The target, an antibiotic biosynthesis monooxygenase from Gammaproteobacteria, had this sequence: MQILEGLEAPYYAVIFSARASADQTDYETTIGRMLELVADMPGFLGVESAHDESGEVVVSYWRDEDAILGWKRHVEHRAAQQRGRAQWYDAYAVRVARVERSYTFFAASG

The starting design was a 92-residue minibinder: NYNFDLKLTREERLAGSRVMNKLGQISLAYKQGASAEELKALLIELIDDMGAEFKKYKEVREALAEIKAVAKSGDVKKTILELADVADQLTI

Structure prediction before any mutation:
């Protein structure tokens, strides 16, 4: 799991939590494409995620709400979200939060 | 299917989130075996409420009319998925 560093508050987090369905056909290819596209979106600050066979948590970080809306409006992202609702996820939640304070720590031994 | 380019106010996005939450309750009832007739009634009520809330947006009105026809045909699962596609564009 990559830990982002250098983020200066305030910023926004979009927290996506999902339980995987039995049908994950084309999921990995589609997520790879989404990661390519999001890297160039205005106001995108980075992403951190964890997943296993049962599901995932993906947190994306954004400069402001307009940046979040820009990504939400991206036509390929909309198609991926629609496919996820129909195919990849048994349940999911999306939470938008403004991050007021943050810090990072990296262990000296590693 | 549905691809809107809407500039919603914060209050309208909050209303969209409330719609998605209510749709989630209906979807849970579907998974728990609620009757198709009860689910159809709840979905049509939600569609009508969405139409009133987002009346000024032609794209939303047109999508809702199409989805209402699906609801009336009795295809509960398709109605839920299509409403979620619309409601998702009205949130966040």
């Amino acid at each position: 799991m990559q830990i982002l560093e250098g983020l200066e508050a305030p910023y926004y987090a979009v927290i996506f939590s999902a339980r995987a369905s039995a049908d994950q056909t084309d999921y990995e290819t589609t997520i790879g494409r989404m990661l390519e596209l999001v890297a160039d979106m205005p106001g995108f600050l980075g992403v951190e995620s964890a997943h296993d066979e049962s599901g995932e948590v993906v947190v994306s970080y954004w400069r402001d709400e307009d940046a979040i809306l820009g990504w939400k409006r991206h036509v390929e992202h909309r198609a991926a979200q629609q496919r996820g609702r129909a195919q990849w996820y048994d349940a999911y939640a999306v939470r938008v939060a403004r991050v007021e304070r943050s810090y990072t720590f990296f262990a000296a031994s590693g | 299917n549905y691809n809107f380019d809407l500039k919603l106010t914060r209050e309208e996005r909050l209303a969209g989130s409330r719609v998605m939450n209510k749709l989630g309750q209906i979807s849970l009832a579907y998974k728990q075996g609620a009757s198709a007739e009860e689910l159809k009634a709840l979905l049509i009520e939600l569609i009508d409420d969405m139409g009133a809330e987002f009346k000024k947006y032609k794209e939303v009105r047109e999508a809702l009319a199409e989805i209402k026809a699906v609801a009336k045909s009795g295809d509960v699962k398709k109605t839920i998925l299509e409403l979620a596609d619309v409601a998702d564009q009205l949130t966040i």

The target site was mostly helical and rich in positive charge from Lys72, Arg73, Arg78 and Arg85. It also offered acidic Glu65, Asp66 and Asp90, and hydrophobic Ile68, Leu69 and Val96. The binder met it with its N-terminal loop, helix 1, helix 4 and C-terminal tip. All structures and binding effects here came from computation, not experiment. Each mutant was built on, and compared with, the best design so far, called the template.

The first mutant combined Asp5Leu in the loop with Ala84Asn in helix 4. Asp5 had only grazed target Arg73, while Ala84 rested against target Arg85. The mutant was predicted to bind about as strongly as the template, which stayed in place. Leu5 leaned on Arg73, but Asn84 hardly reached Arg85 and other packing was lost, so the effects may have cancelled.

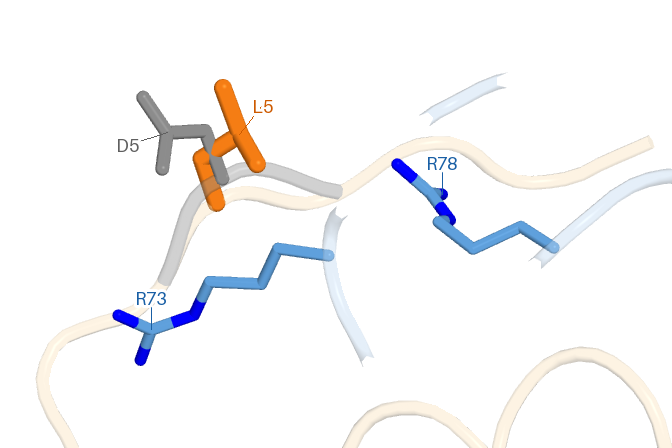
Asp5Leu near target Arg73 and Arg78, with the old side chain gray, the new one orange and target residues blue. Each close-up shows one of several predicted models, with close polar atoms joined by dashes; a bond that most other predictions lack is treated as absent in the text.

Asn3Asp, Asp85Asn and Asp88Gln came next. In the loop, Asn3 had hydrogen-bonded to target Arg78; in helix 4, both aspartates formed salt bridges with target Arg85, and Asp88 also with target Lys72. The changes were expected to leave the binder less able to bind and were dropped. No reliable pose emerged, plausibly because neutral amides could not replace those charge pairs.

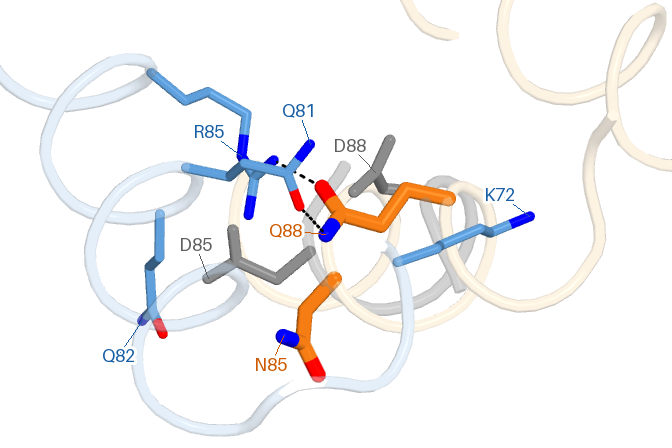
Asp88Gln and Asp85Asn near target Lys72, Gln82 and Arg85.

Tyr2Met and Leu6Ala altered the loop, where Tyr2 had no lasting contact and Leu6 made a backbone hydrogen bond to target Arg73. The modelled complex appeared more stable, and this mutant became the template. Ala6 kept that bond, binder Phe4 and Asp5 added their own, and Met2 made one to target Arg78, which Asn3 released. Binder Lys7 also paired with target Asp66. The loop may have settled closer to the surface.

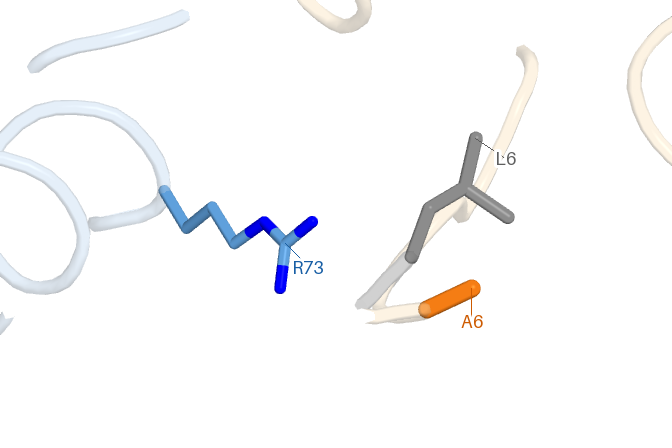
Leu6Ala beside target Arg73.

Asp5Gln was paired with Asp85Leu. Asp5 had bonded to target Arg73 through its backbone, and Asp85 touched target Gln82 and Arg85. With these changes in the binder, predicted affinity fell, so neither was kept. Gln5 retained the backbone bond and Leu85 still met Gln82, but the salt bridge to Arg85 was gone, a likely cost.

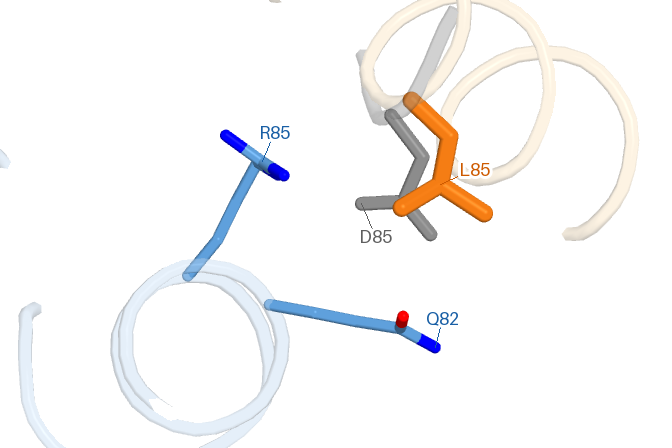
Asp85Leu beside target Gln82 and Arg85.

Arg13Lys and Ala84Gly replaced a helix 1 partner of target Glu65 and the methyl group resting on target Arg85. The pair was predicted to benefit binding and was carried forward. Lys13 preserved the salt bridge, while Gly84 scarcely touched Arg85. Elsewhere, binder Lys31 paired with target Asp90 and binder Asp88 pressed against target Lys72, suggesting an indirect gain.

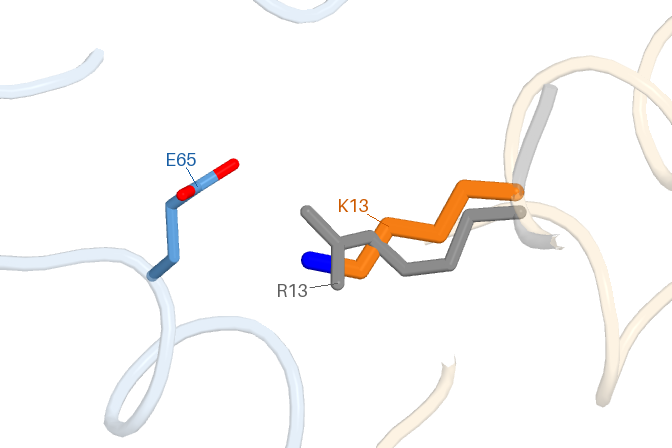
Arg13Lys beside target Glu65.

Phe4Leu and Ala6Gln changed two loop residues whose backbones bonded to target Arg73. Computed affinity rose, and both joined the template. The backbone bonds persisted, and binder Asn3 regained its hydrogen bond to target Arg78. Perhaps the new side chains helped by adjusting the loop's shape.

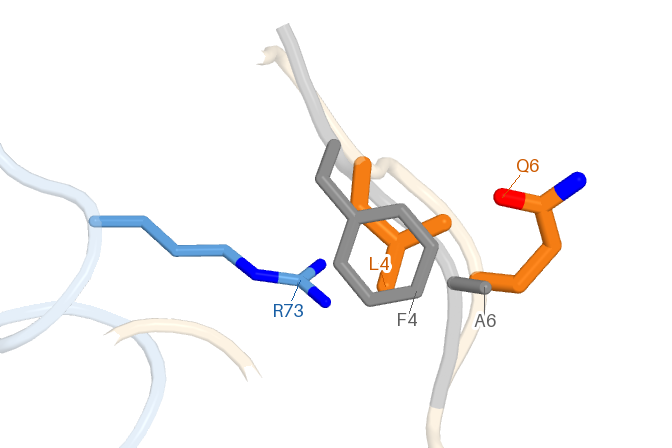
Phe4Leu and Ala6Gln beside target Arg73.

Asn1Gln came with Gln89Arg. Asn1 had brushed target Arg78 and Gln82, while Gln89, in helix 4, lay against Arg78 and hydrogen-bonded to the backbone of target Lys72. This mutant was predicted to bind far less strongly and was discarded. Gln1 found no steady partner, Arg89 lost the Lys72 bond, and the loop's bonds to Arg78 disappeared. Repulsion between the neighbouring arginines was a plausible cause.

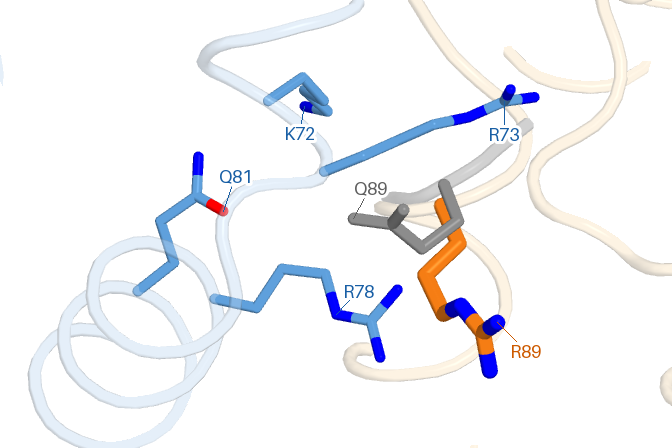
Gln89Arg near target Lys72 and Arg78.

Another mutant combined Ala36Lys, at a helix 2 position without steady target contact, with Gln89Arg, replacing the glutamine that touched target Lys72 and Arg78. The binder was expected to be far less able to bind, and the template stood. Lys36 made no lasting contact, while Arg89 again put positive charge beside Arg78, making it the likelier culprit.

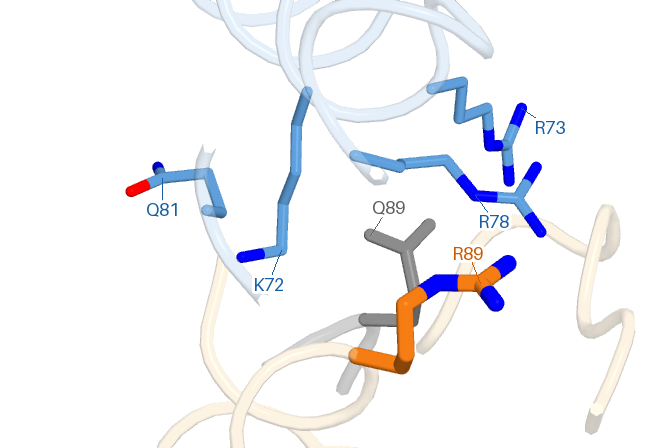
Gln89Arg among target Lys72, Arg73, Arg78 and Gln81.

Asn1Gln, Glu45Ala and Gln89Arg were then tried together. Glu45, in helix 2, had no steady target partner, whereas Asn1 skimmed target Arg78 and Gln89 lay against it. The modelled complex appeared far less stable, so nothing was retained. Neither Gln1 nor Ala45 engaged the target, and binder Asn3 lost its bond to Arg78, consistent with Arg89 disturbing that residue.

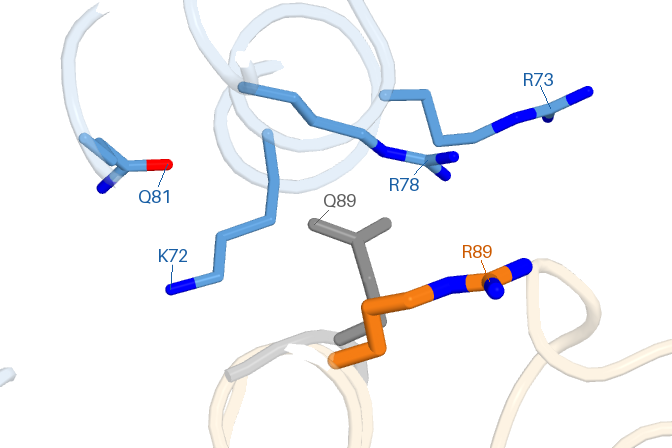
Gln89Arg with target Arg78 and Gln81.

Asn1Leu and Gln6Leu made the loop greasier, where Asn1 had lightly touched target Arg78 and Gln82, and Gln6's backbone held target Arg73. Once they were in, predicted affinity fell sharply, and both were dropped. Leu1 nestled against target Arg78, Ala79 and Gln82, and Leu6 kept the backbone bond. However, binder Asn3 and Leu4 lost their hydrogen bonds, which may have outweighed both the added packing and a new salt bridge from binder Asp5 to Arg73.

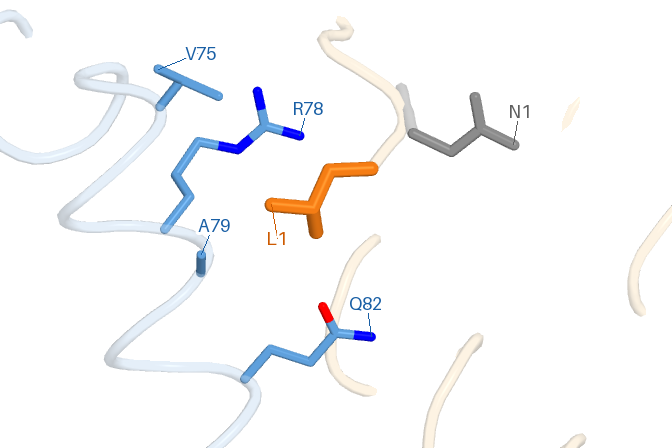
Asn1Leu near target Arg78, Ala79 and Gln82.

Asp88Tyr and Ile92Tyr introduced two aromatic rings. Asp88 had bridged target Lys72 and Arg85, and terminal Ile92 sat on target Ile68, Leu69 and Lys72. The pair was predicted to be highly detrimental and was rejected. Tyr88 hydrogen-bonded to Lys72 and Tyr92 reached target Val94 and Val96, but the binder shifted. The new contacts apparently could not repay the loss of Asp88's salt bridges and several loop bonds.

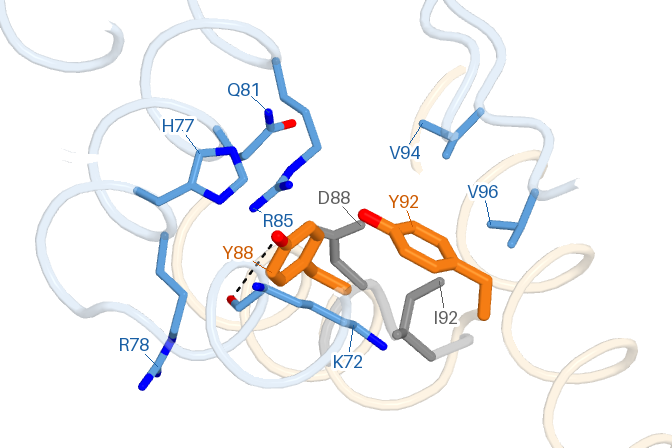
Asp88Tyr and Ile92Tyr near target Lys72, Arg78, Arg85, Val94 and Val96.

Leu4Phe and Asp88Phe changed a backbone partner of target Arg73 and the acid between target Lys72 and Arg85. Computed affinity dropped steeply, leaving the template unchanged. The binder could not be placed with confidence, but phenylalanine cannot form salt bridges, which offered a likely explanation.

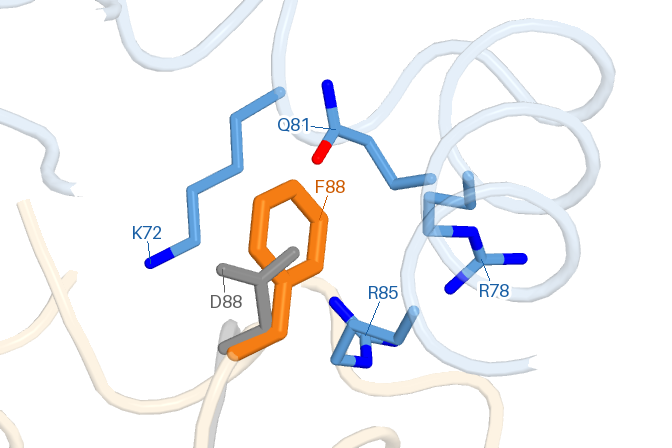
Asp88Phe near target Lys72 and Arg85.

Glu45Ala and Gln89Arg were also tested as a pair. Of the old residues, only Gln89 had held the target, at Lys72 and Arg78. Predicted binding was much weaker than the template's, and the mutant was set aside. Ala45 stayed unengaged, Arg89 sat near Arg78, and binder Met2 and Asn3 lost their bonds to that target arginine, again suggesting charge repulsion.

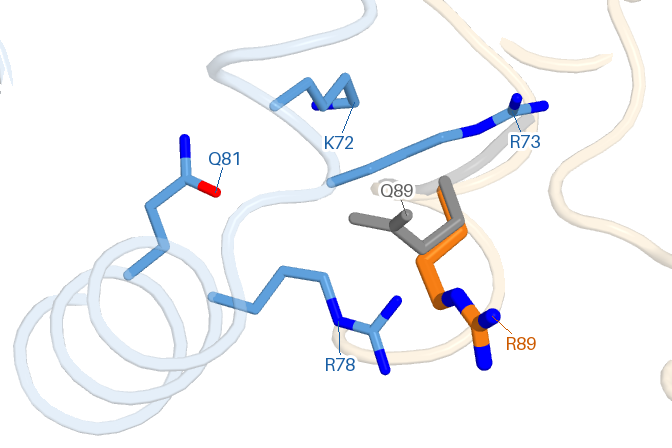
Gln89Arg alongside target Lys72, Arg73 and Arg78.

Gln6Lys and Lys13Arg altered a backbone partner of target Arg73 and the salt bridge partner of target Glu65. They were expected to leave the binder much less able to bind and were not kept. Both interactions survived, although binder Gln89 slipped off target Arg78. The contacts did not explain so large a loss.

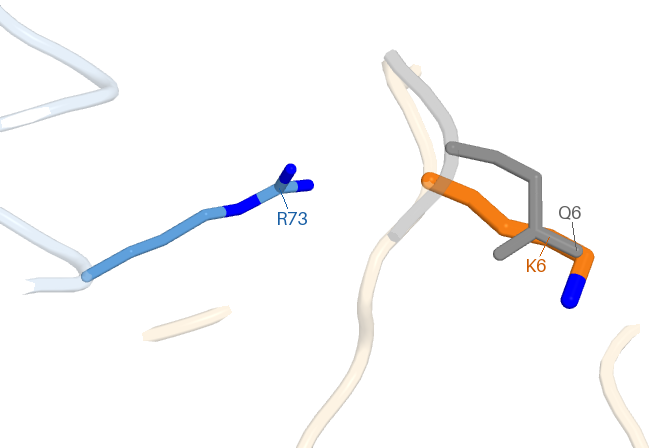
Gln6Lys beside target Arg73.

Gly84Tyr and Gln89Ile both lay in helix 4, where Gly84 had grazed target Arg85 and Gln89 touched target Lys72 and Arg78. The computed complex looked far less stable, so the template remained. Tyr84 rested on Arg85 and Ile89 on Arg78, but the bond to Lys72's backbone vanished, and binder Leu81 left target Ala86. Either loss could have mattered.

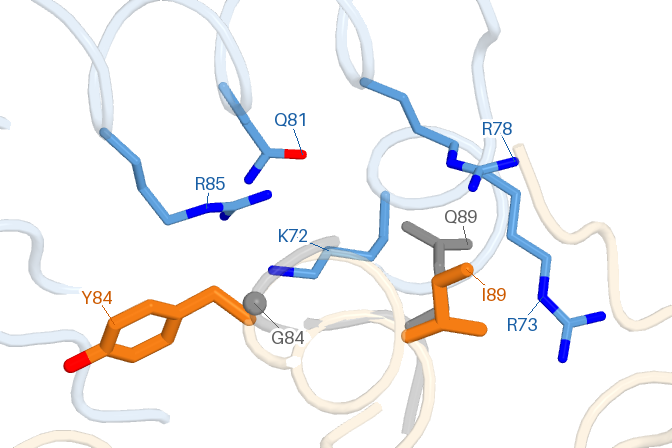
Gln89Ile and Gly84Tyr near target Lys72, Arg78 and Arg85.

Asp85Ser and Asp88Asn replaced the helix 4 acids serving target Arg85 and Lys72. With them in the binder, predicted affinity plunged, and neither was adopted. There was no dependable pose to inspect, but the result suggested that polarity without charge was insufficient here.

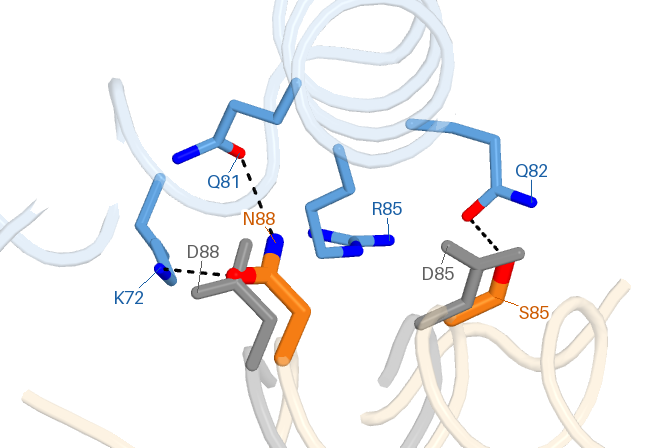
Asp88Asn and Asp85Ser near target Lys72, Gln82 and Arg85.

Asn1Gln, Val19Ala and Ile92Met spanned the chain. Asn1 had skimmed target Arg78 and Gln82, Val19 in helix 1 had no steady contact, and Ile92 lay on target Ile68, Leu69 and Lys72. The trio was predicted to help binding and entered the template. Gln1 only brushed Arg78 and Ala19 stayed unengaged, while Met92 traded Leu69 for target Val96. Flexible methionine may have suited that hydrophobic patch, though its contribution was not isolated.

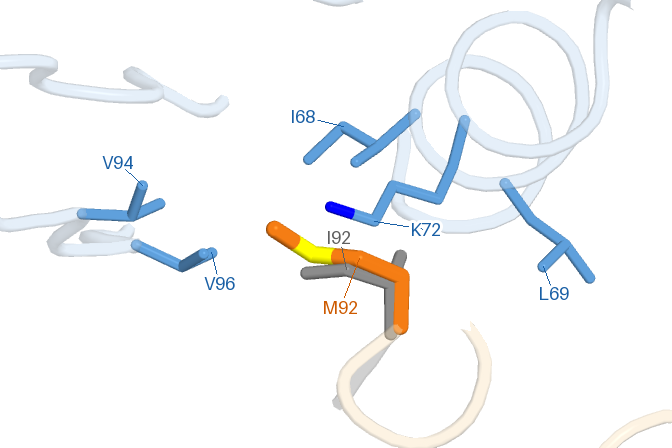
Ile92Met near target Ile68, Leu69, Lys72 and Val96.

Asn3Asp, Asp5Glu and Gly84Trp changed residues that had, respectively, hydrogen-bonded to target Arg78, bonded through the backbone to target Arg73 and grazed target Arg85. Computed affinity fell far below the template's, and the mutant was dropped. No trustworthy pose emerged. Tryptophan may have crowded the interface, or the altered loop may have fitted poorly.

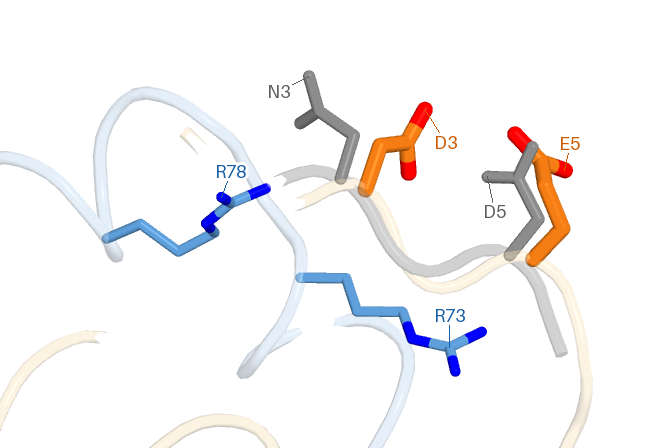
Asp5Glu and Asn3Asp near target Arg73 and Arg78.

The best design overall carried Asn1Gln, Tyr2Met, Phe4Leu, Leu6Gln, Arg13Lys, Val19Ala, Ala84Gly and Ile92Met. It was predicted to bind far better than the start, with a confidently modelled interface. Its sequence was: QMNLDQKLTREEKLAGSRAMNKLGQISLAYKQGASAEELKALLIELIDDMGAEFKKYKEVREALAEIKAVAKSGDVKKTILELGDVADQLTM

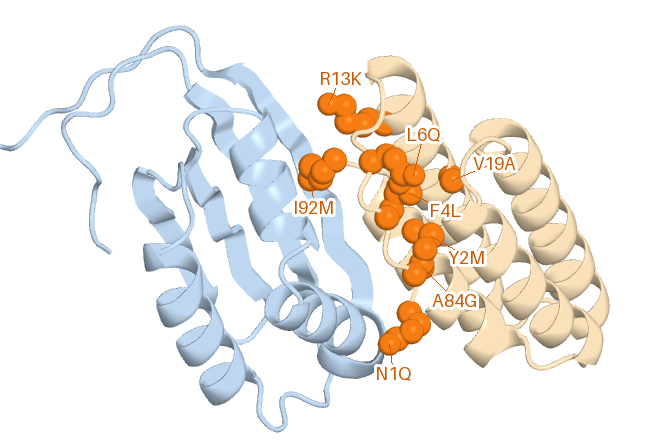
The final complex, with the target pale blue, the binder pale orange and side chains that differ from the start as orange spheres.

The predictions favored a binder that answered the target's positive charge with Asp85 and Asp88 on helix 4, facing target Arg85 and Lys72. Every mutant lacking either acid fared worse. Beside them, they favored neutral Gln89, able to bond to the target backbone while lying against target Arg78, and a small residue at binder position 84. Hydrophobic Leu81 and Met92 covered target Ala86 and the patch around Ile68 and Val96.

The favored loop held target Arg73 and Arg78 through its backbone and Asn3, while binder lysines 7, 13 and 31 paired with target Asp66, Glu65 and Asp90. Because changes always came in groups, the warnings remained inferences: avoid neutralizing the helix 4 acids, placing arginine at binder position 89 or a large ring at 84, and trading the loop's hydrogen bonds for extra hydrophobic contact.